# Side-chain choices in a minibinder for a HicB-like antitoxin

The starting design is a 94-residue minibinder that lays its fourth strand alongside a strand of its target, a bacterial HicB-like antitoxin domain protein. Every structure and outcome described here is computed, not measured.

Target: MKYAVVIEKGKNSYGAYVPDLPGCVAVSDTAEEVQRLIREAIGLHIEGLKEEGLPVPEPVTHCEYVSPGRRTATRRARARKKALA

Starting design: SETRRAVVKTKDYTLTLEVVDRVAAVILRPADKGKQKITSIFKFKDGKRKTTPRDLPGEGEFIVELVVKDGVVTVTITLPDGKKITVPLEIPPQ

Predicted starting complex, target first:
Amino acid sequence: MKYAVVIEKGKNSYGAYVPDLPGCVAVSDTAEEVQRLIREAIGLHIEGLKEEGLPVPEPVTHCEYVSPGRRTATRRARARKKALA
Amino acid sequence: SETRRAVVKTKDYTLTLEVVDRVAAVILRPADKGKQKITSIFKFKDGKRKTTPRDLPGEGEFIVELVVKDGVVTVTITLPDGKKITVPLEIPPQ
């Protein structure tokens, strides 16, 4: 079972959060450290939920890197269709 | 390495601070189980480090400050409601 993790670079630190575990976060000076700390945070968060009898959210989030699409040609084609209607 | 632990309980939440070496875990358990539990782990050196979870509506952020005064290391936590908790801890010098 794996949870998606998002790592953010801040001004003076790195933060990590878990989209499927709201409130589960880590902060450190380097991306490497924050990756280690977020794994610990996930374990503590889930353990705490179980101890309190709360449901543990399932990992349902998938993350991707995507490039911006080329919108100019598509927009122009759509606009031409509308004008001809 | 020695774990230091402090627990603060109010009518609205229970906050647990655990410190091992220079790593702190802040666990906030709202009394209202419908509200979001927060688990934040961060490394600190000296001075102030914010715990910066993704903003939850109305939750704000925690601020953890390490202050050395007269050989005593003091950890001050600012809670999302703006209240401050000071925990005197003996943290081994680096």

Binder Thr39, Ile41 and Lys43 form backbone hydrogen bonds along target Gly23, Val25 and Val27, while their side chains reach toward a target helix. Salt bridges flank this pairing. Each mutant is made from, and compared with, the best design so far, called the reference.

## 1. What does changing binder isoleucine 41 to phenylalanine do?

Prediction: It is computed to be strongly unfavorable. Ile41 nestles against target Leu37, Glu40, Ala41 and Leu44. The mutant cannot be placed reliably, perhaps because the ring fits this space poorly.

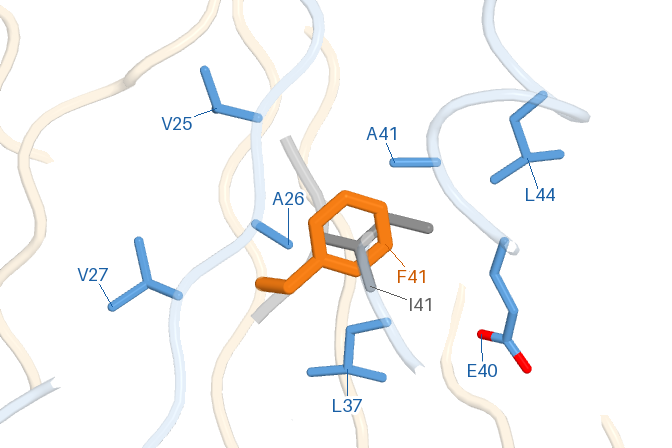
Isoleucine 41 (gray) to phenylalanine (orange), overlaid on the reference pose, with target Leu37, Ala41 and Leu44 (blue). Dashes in these pictures mark polar contacts in a single prediction; a bond that most other predictions lack is treated as absent in the text.

## 2. How does binder lysine 48 to glutamate fare?

Prediction: The mutant is superior by the score and becomes the reference. Lys48 has no lasting target contact, and Glu48 sits near the similarly charged target Asp29, which does not explain a gain. Shifts elsewhere may: binder Lys50 gains a salt bridge to target Asp29 and contact with Val27, and binder Lys43 meets target Ser28. However, binder Arg49 and Arg54 lose their salt bridges.

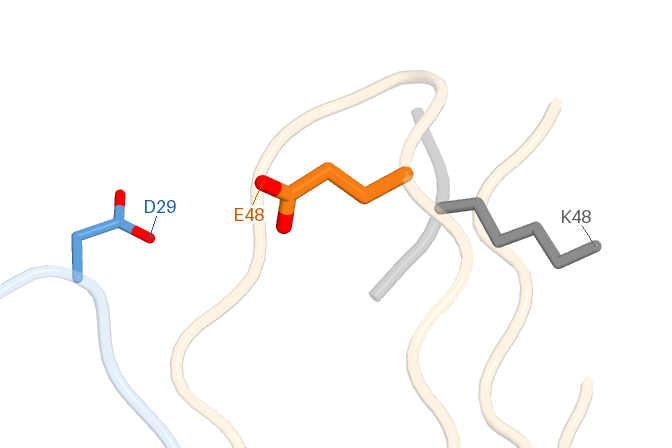
Lysine 48 to glutamate, with target Asp29.

## 3. What about binder serine 40 to leucine?

Prediction: This is predicted to be very harmful. Ser40 only grazes target Gly23 and Val25, and with leucine no dependable complex emerges. There may be little room beside the paired strands.

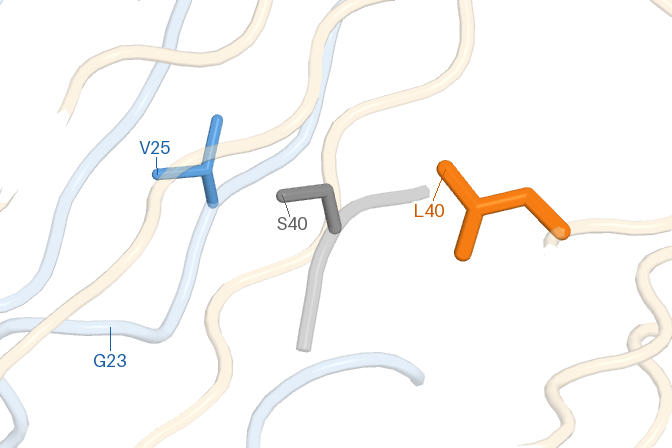
Serine 40 to leucine, overlaid on the reference pose, with target Gly23 and Val25.

## 4. What follows from binder threonine 39 to histidine?

Prediction: The mutant is far inferior by the score. Thr39 pairs with the target backbone and hydrogen-bonds to target His45. Histidine leaves the binder's placement uncertain, possibly because its ring crowds this junction.

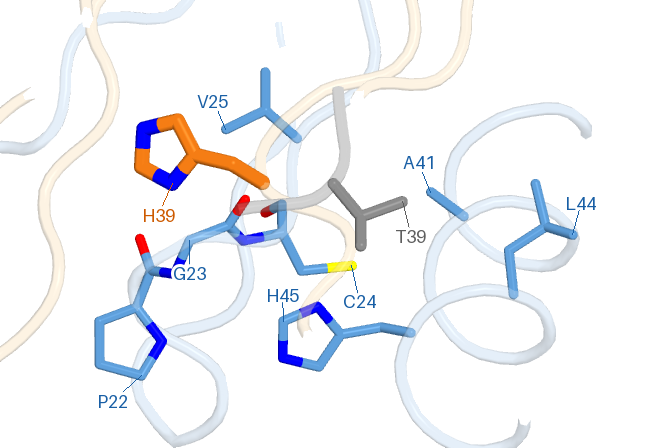
Threonine 39 to histidine, overlaid on the reference pose, with target Gly23, Val25 and His45.

## 5. And binder threonine 39 to leucine?

Prediction: Leucine is computed to be highly unfavorable. It is larger than threonine and lacks a hydroxyl to offer target His45, which may be why no convincing arrangement appears.

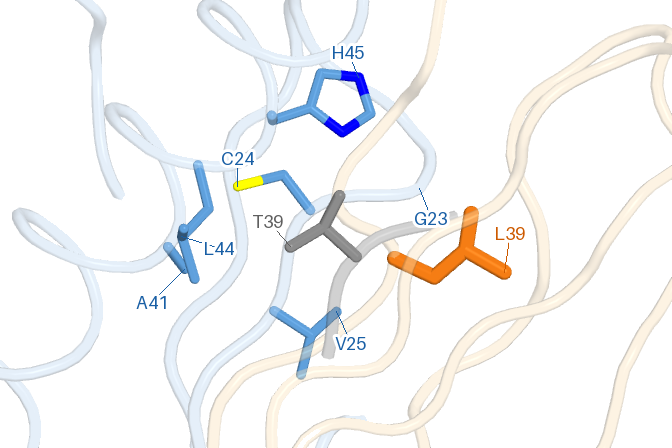
Threonine 39 to leucine, overlaid on the reference pose, with target Ala41 and His45.

## 6. What does binder phenylalanine 42 to proline do?

Prediction: It is predicted to be severely harmful. Phe42 rests on target Val27, whereas the mutant has no reliable fit. Proline removes the aromatic ring and a backbone hydrogen-bond donor, probably distorting the pairing strand.

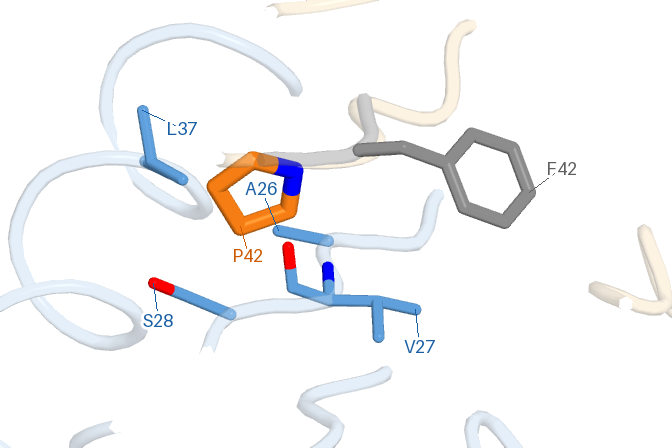
Phenylalanine 42 to proline, overlaid on the reference pose, with target Ala26, Val27 and Ser28.

## 7. How does binder isoleucine 41 to arginine compare?

Prediction: By the score, it is far inferior. Ile41 lies against target Leu37, Glu40 and Ala41, and arginine yields no trustworthy complex. A long, charged side chain seems ill suited to this mostly nonpolar patch, despite the nearby glutamate.

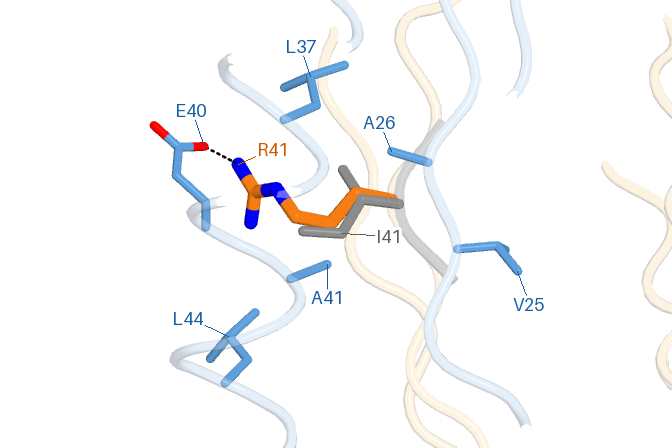
Isoleucine 41 to arginine, with target Leu37, Glu40 and Ala41.

## 8. With binder Glu48 present, what does isoleucine 41 to phenylalanine do?

Prediction: The replacement is again computed to be strongly unfavorable. Isoleucine's fit against the target helix gives way to an uncertain placement, suggesting that hydrophobicity alone is not enough.

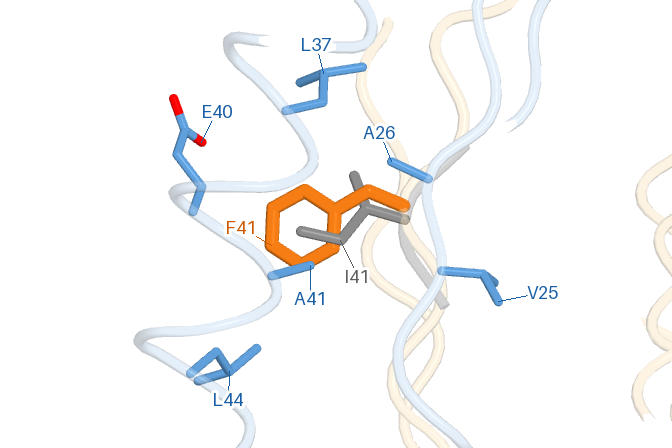
Isoleucine 41 to phenylalanine, with target Leu37, Ala41 and Leu44.

## 9. What comes of binder alanine 25 to glutamate?

Prediction: It is predicted to be harmful. Ala25, on the third strand, only brushes target Leu44. Glutamate makes fuller contact there, and binder Thr52 reaches target Val27, but the new charge approaches target Glu40. Repulsion plausibly outweighs the added packing.

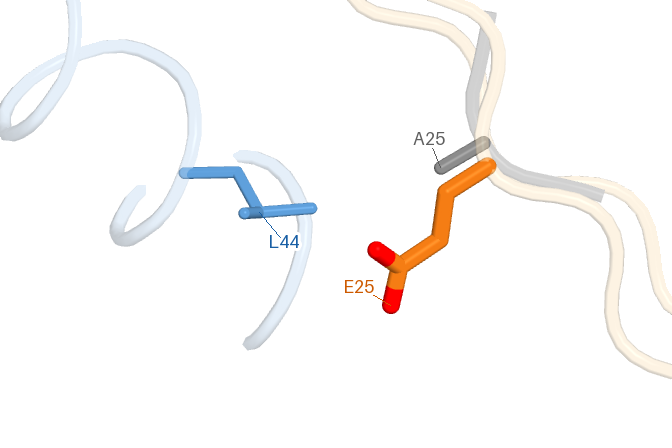
Alanine 25 to glutamate, with target Leu44.

## 10. What about binder isoleucine 41 to tyrosine?

Prediction: Tyrosine is far inferior by the score. No credible complex replaces the one in which Ile41 meets target Leu37 and Ala41. Like phenylalanine, tyrosine is probably too bulky.

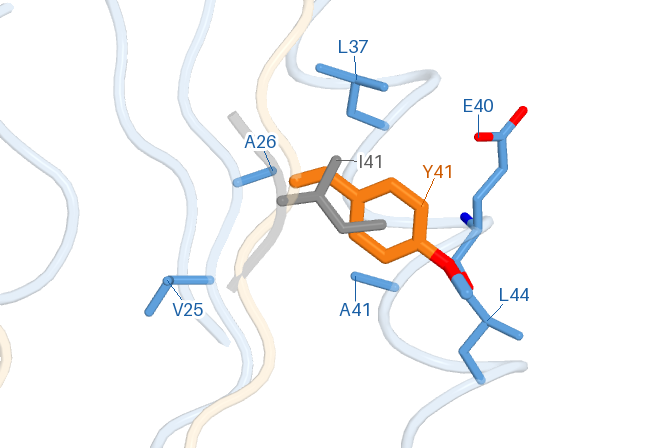
Isoleucine 41 to tyrosine, with target Leu37, Glu40 and Ala41.

## 11. How does binder threonine 39 to glutamine fare?

Prediction: This is computed to be very unfavorable. Glutamine could in principle take over the hydrogen bond to target His45, yet the binder's position is unresolved. Together with histidine and leucine, it suggests that threonine's compact shape matters.

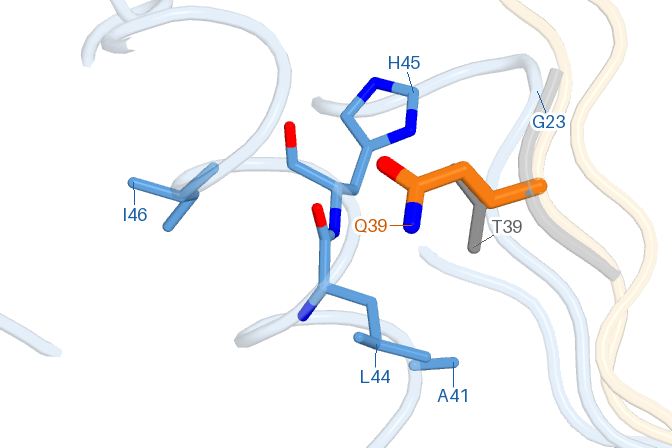
Threonine 39 to glutamine, overlaid on the reference pose, with target Gly23 and His45.

## 12. What does binder arginine 54 to tryptophan do?

Prediction: The mutant is inferior by the score. Either side chain touches target Val25 from the sixth strand, but with tryptophan, binder Pro57 loses contact with target Pro22. The rigid ring may disturb the neighboring loop.

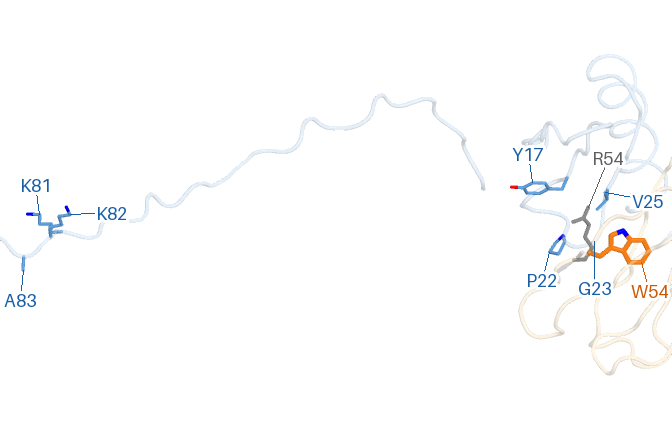
Arginine 54 to tryptophan, with target Tyr17, Pro22 and Val25.

## 13. What follows from binder isoleucine 41 to asparagine?

Prediction: Asparagine is predicted to be very harmful, and the binder finds no clear seat. A short polar group probably cannot reproduce the packing against target Leu37 and Ala41. This site appears to need both isoleucine's shape and its nonpolar character.

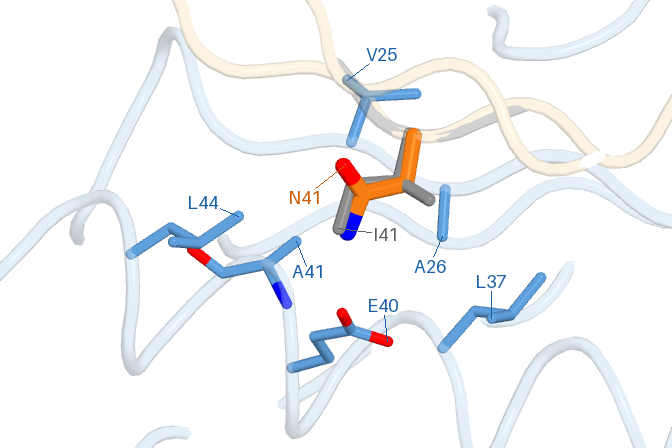
Isoleucine 41 to asparagine, overlaid on the reference pose, with target Leu37 and Ala41.

## 14. What about binder lysine 37 to arginine?

Prediction: It is computed to be strongly favorable, and Arg37 joins Glu48 in the reference. From the loop before the pairing strand, lysine touches target His45, while arginine also reaches target Gly48. Its broad, flat end may cover the helix better, although binder Pro57 loses contact with target Pro22.

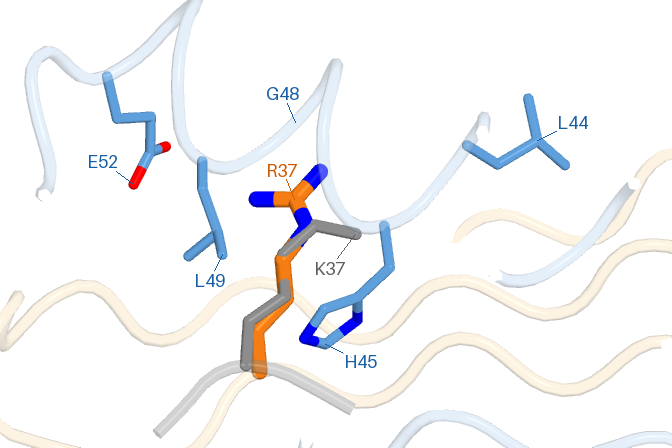
Lysine 37 to arginine, with target His45, Gly48 and Glu52.

## 15. How does binder glutamine 36 to arginine compare?

Prediction: By the score, it is inferior. Gln36, in the same loop, leans on target Pro22. Arginine keeps that contact and adds target Gly23, so the contacts do not explain the decline.

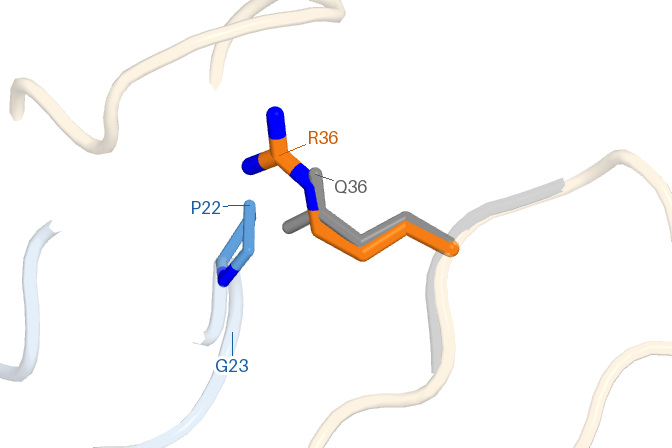
Glutamine 36 to arginine, with target Pro22 and Gly23.

## 16. What comes of binder lysine 43 to leucine?

Prediction: The replacement is predicted to be highly harmful. Lys43 pairs with the backbone of target Val27 and touches Ser28 and Glu33. Leu43 holds no consistent contact, and the binder sits differently. A positive side chain near target Glu33 may help align the strands.

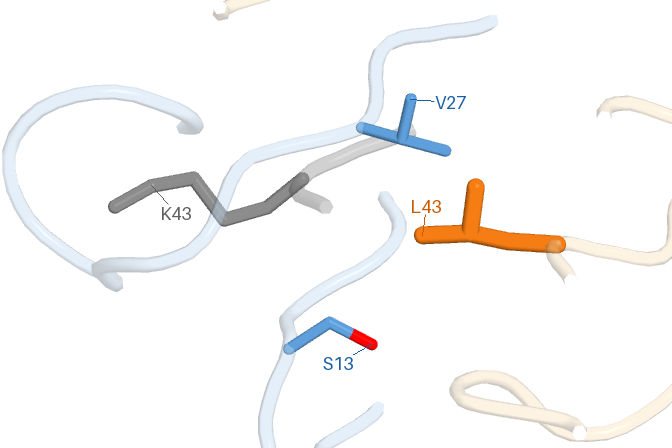
Lysine 43 to leucine, with the old binder overlaid on the new pose beside target Ser13 and Val27.

## 17. With binder Arg37 present, what does alanine 25 to glutamate do?

Prediction: It is again computed to be unfavorable. Glutamate presses on target Leu44, which alanine merely skims, and binder Pro57 regains target Pro22. Repulsion from target Glu40 remains the likely cost.

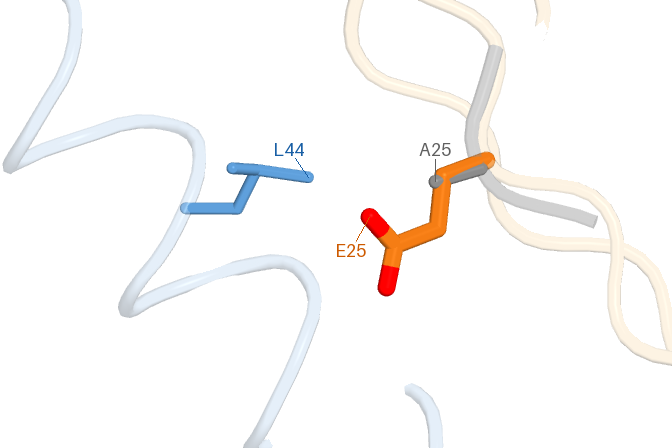
Alanine 25 to glutamate, with target Leu44.

## 18. How does binder serine 40 to alanine fare?

Prediction: Alanine is predicted to be helpful and is carried forward. Serine lightly touches target Gly23 and Val25, and alanine only the latter. Elsewhere, binder Arg49 meets target Val27 and regains its salt bridge to Asp29, binder Thr51 meets target Val25, and binder Glu48 is no longer near target Asp29. Binder Lys43 and Lys50 lose some packing. A small nonpolar side chain may let the surrounding residues settle better.

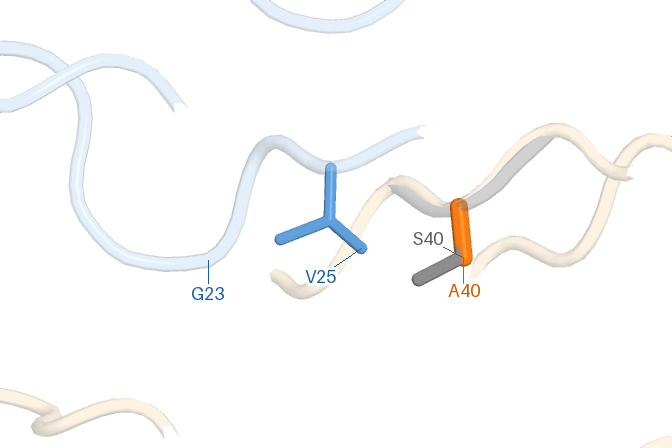
Serine 40 to alanine, with target Gly23 and Val25.

## Which design ranks highest?

The best design combines lysine 48 to glutamate, lysine 37 to arginine and serine 40 to alanine. It is far superior to the start by the score, and its interface is confidently predicted.

Final design: SETRRAVVKTKDYTLTLEVVDRVAAVILRPADKGKQRITAIFKFKDGERKTTPRDLPGEGEFIVELVVKDGVVTVTITLPDGKKITVPLEIPPQ

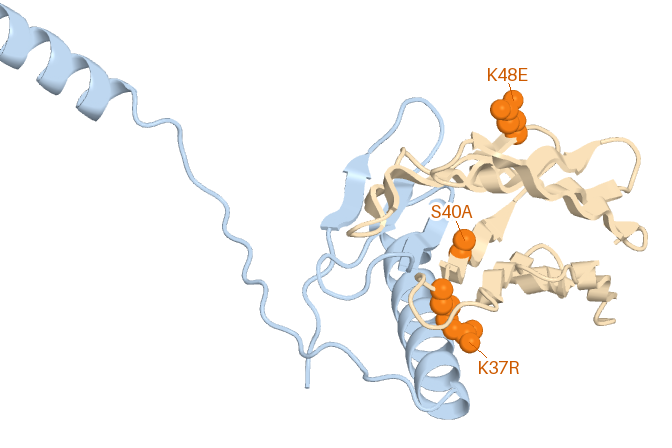
The final complex, with the target pale blue, the binder pale orange and side chains that differ from the start as orange spheres.

## What does this target want from a binder?

The predictions favor a strand paired with target Gly23, Val25 and Val27. Along it, the binder does best with compact, hydrogen-bonding Thr39, small Ala40, branched aliphatic Ile41 against the helix, Phe42 on target Val27, and positive Lys43 near target Glu33.

Beyond the strand, they favor arginine at binder position 37, which in the final model hydrogen-bonds to the backbone of target Gly48 and forms a salt bridge with target Glu52. Binder Glu48 is also favored, probably indirectly.

They argue against larger side chains at binder positions 39 and 40, aromatic or polar ones at 41, proline at 42 and leucine at 43. Smaller predicted costs come with arginine at 36, tryptophan at 54 and a negative charge at 25, near target Glu40.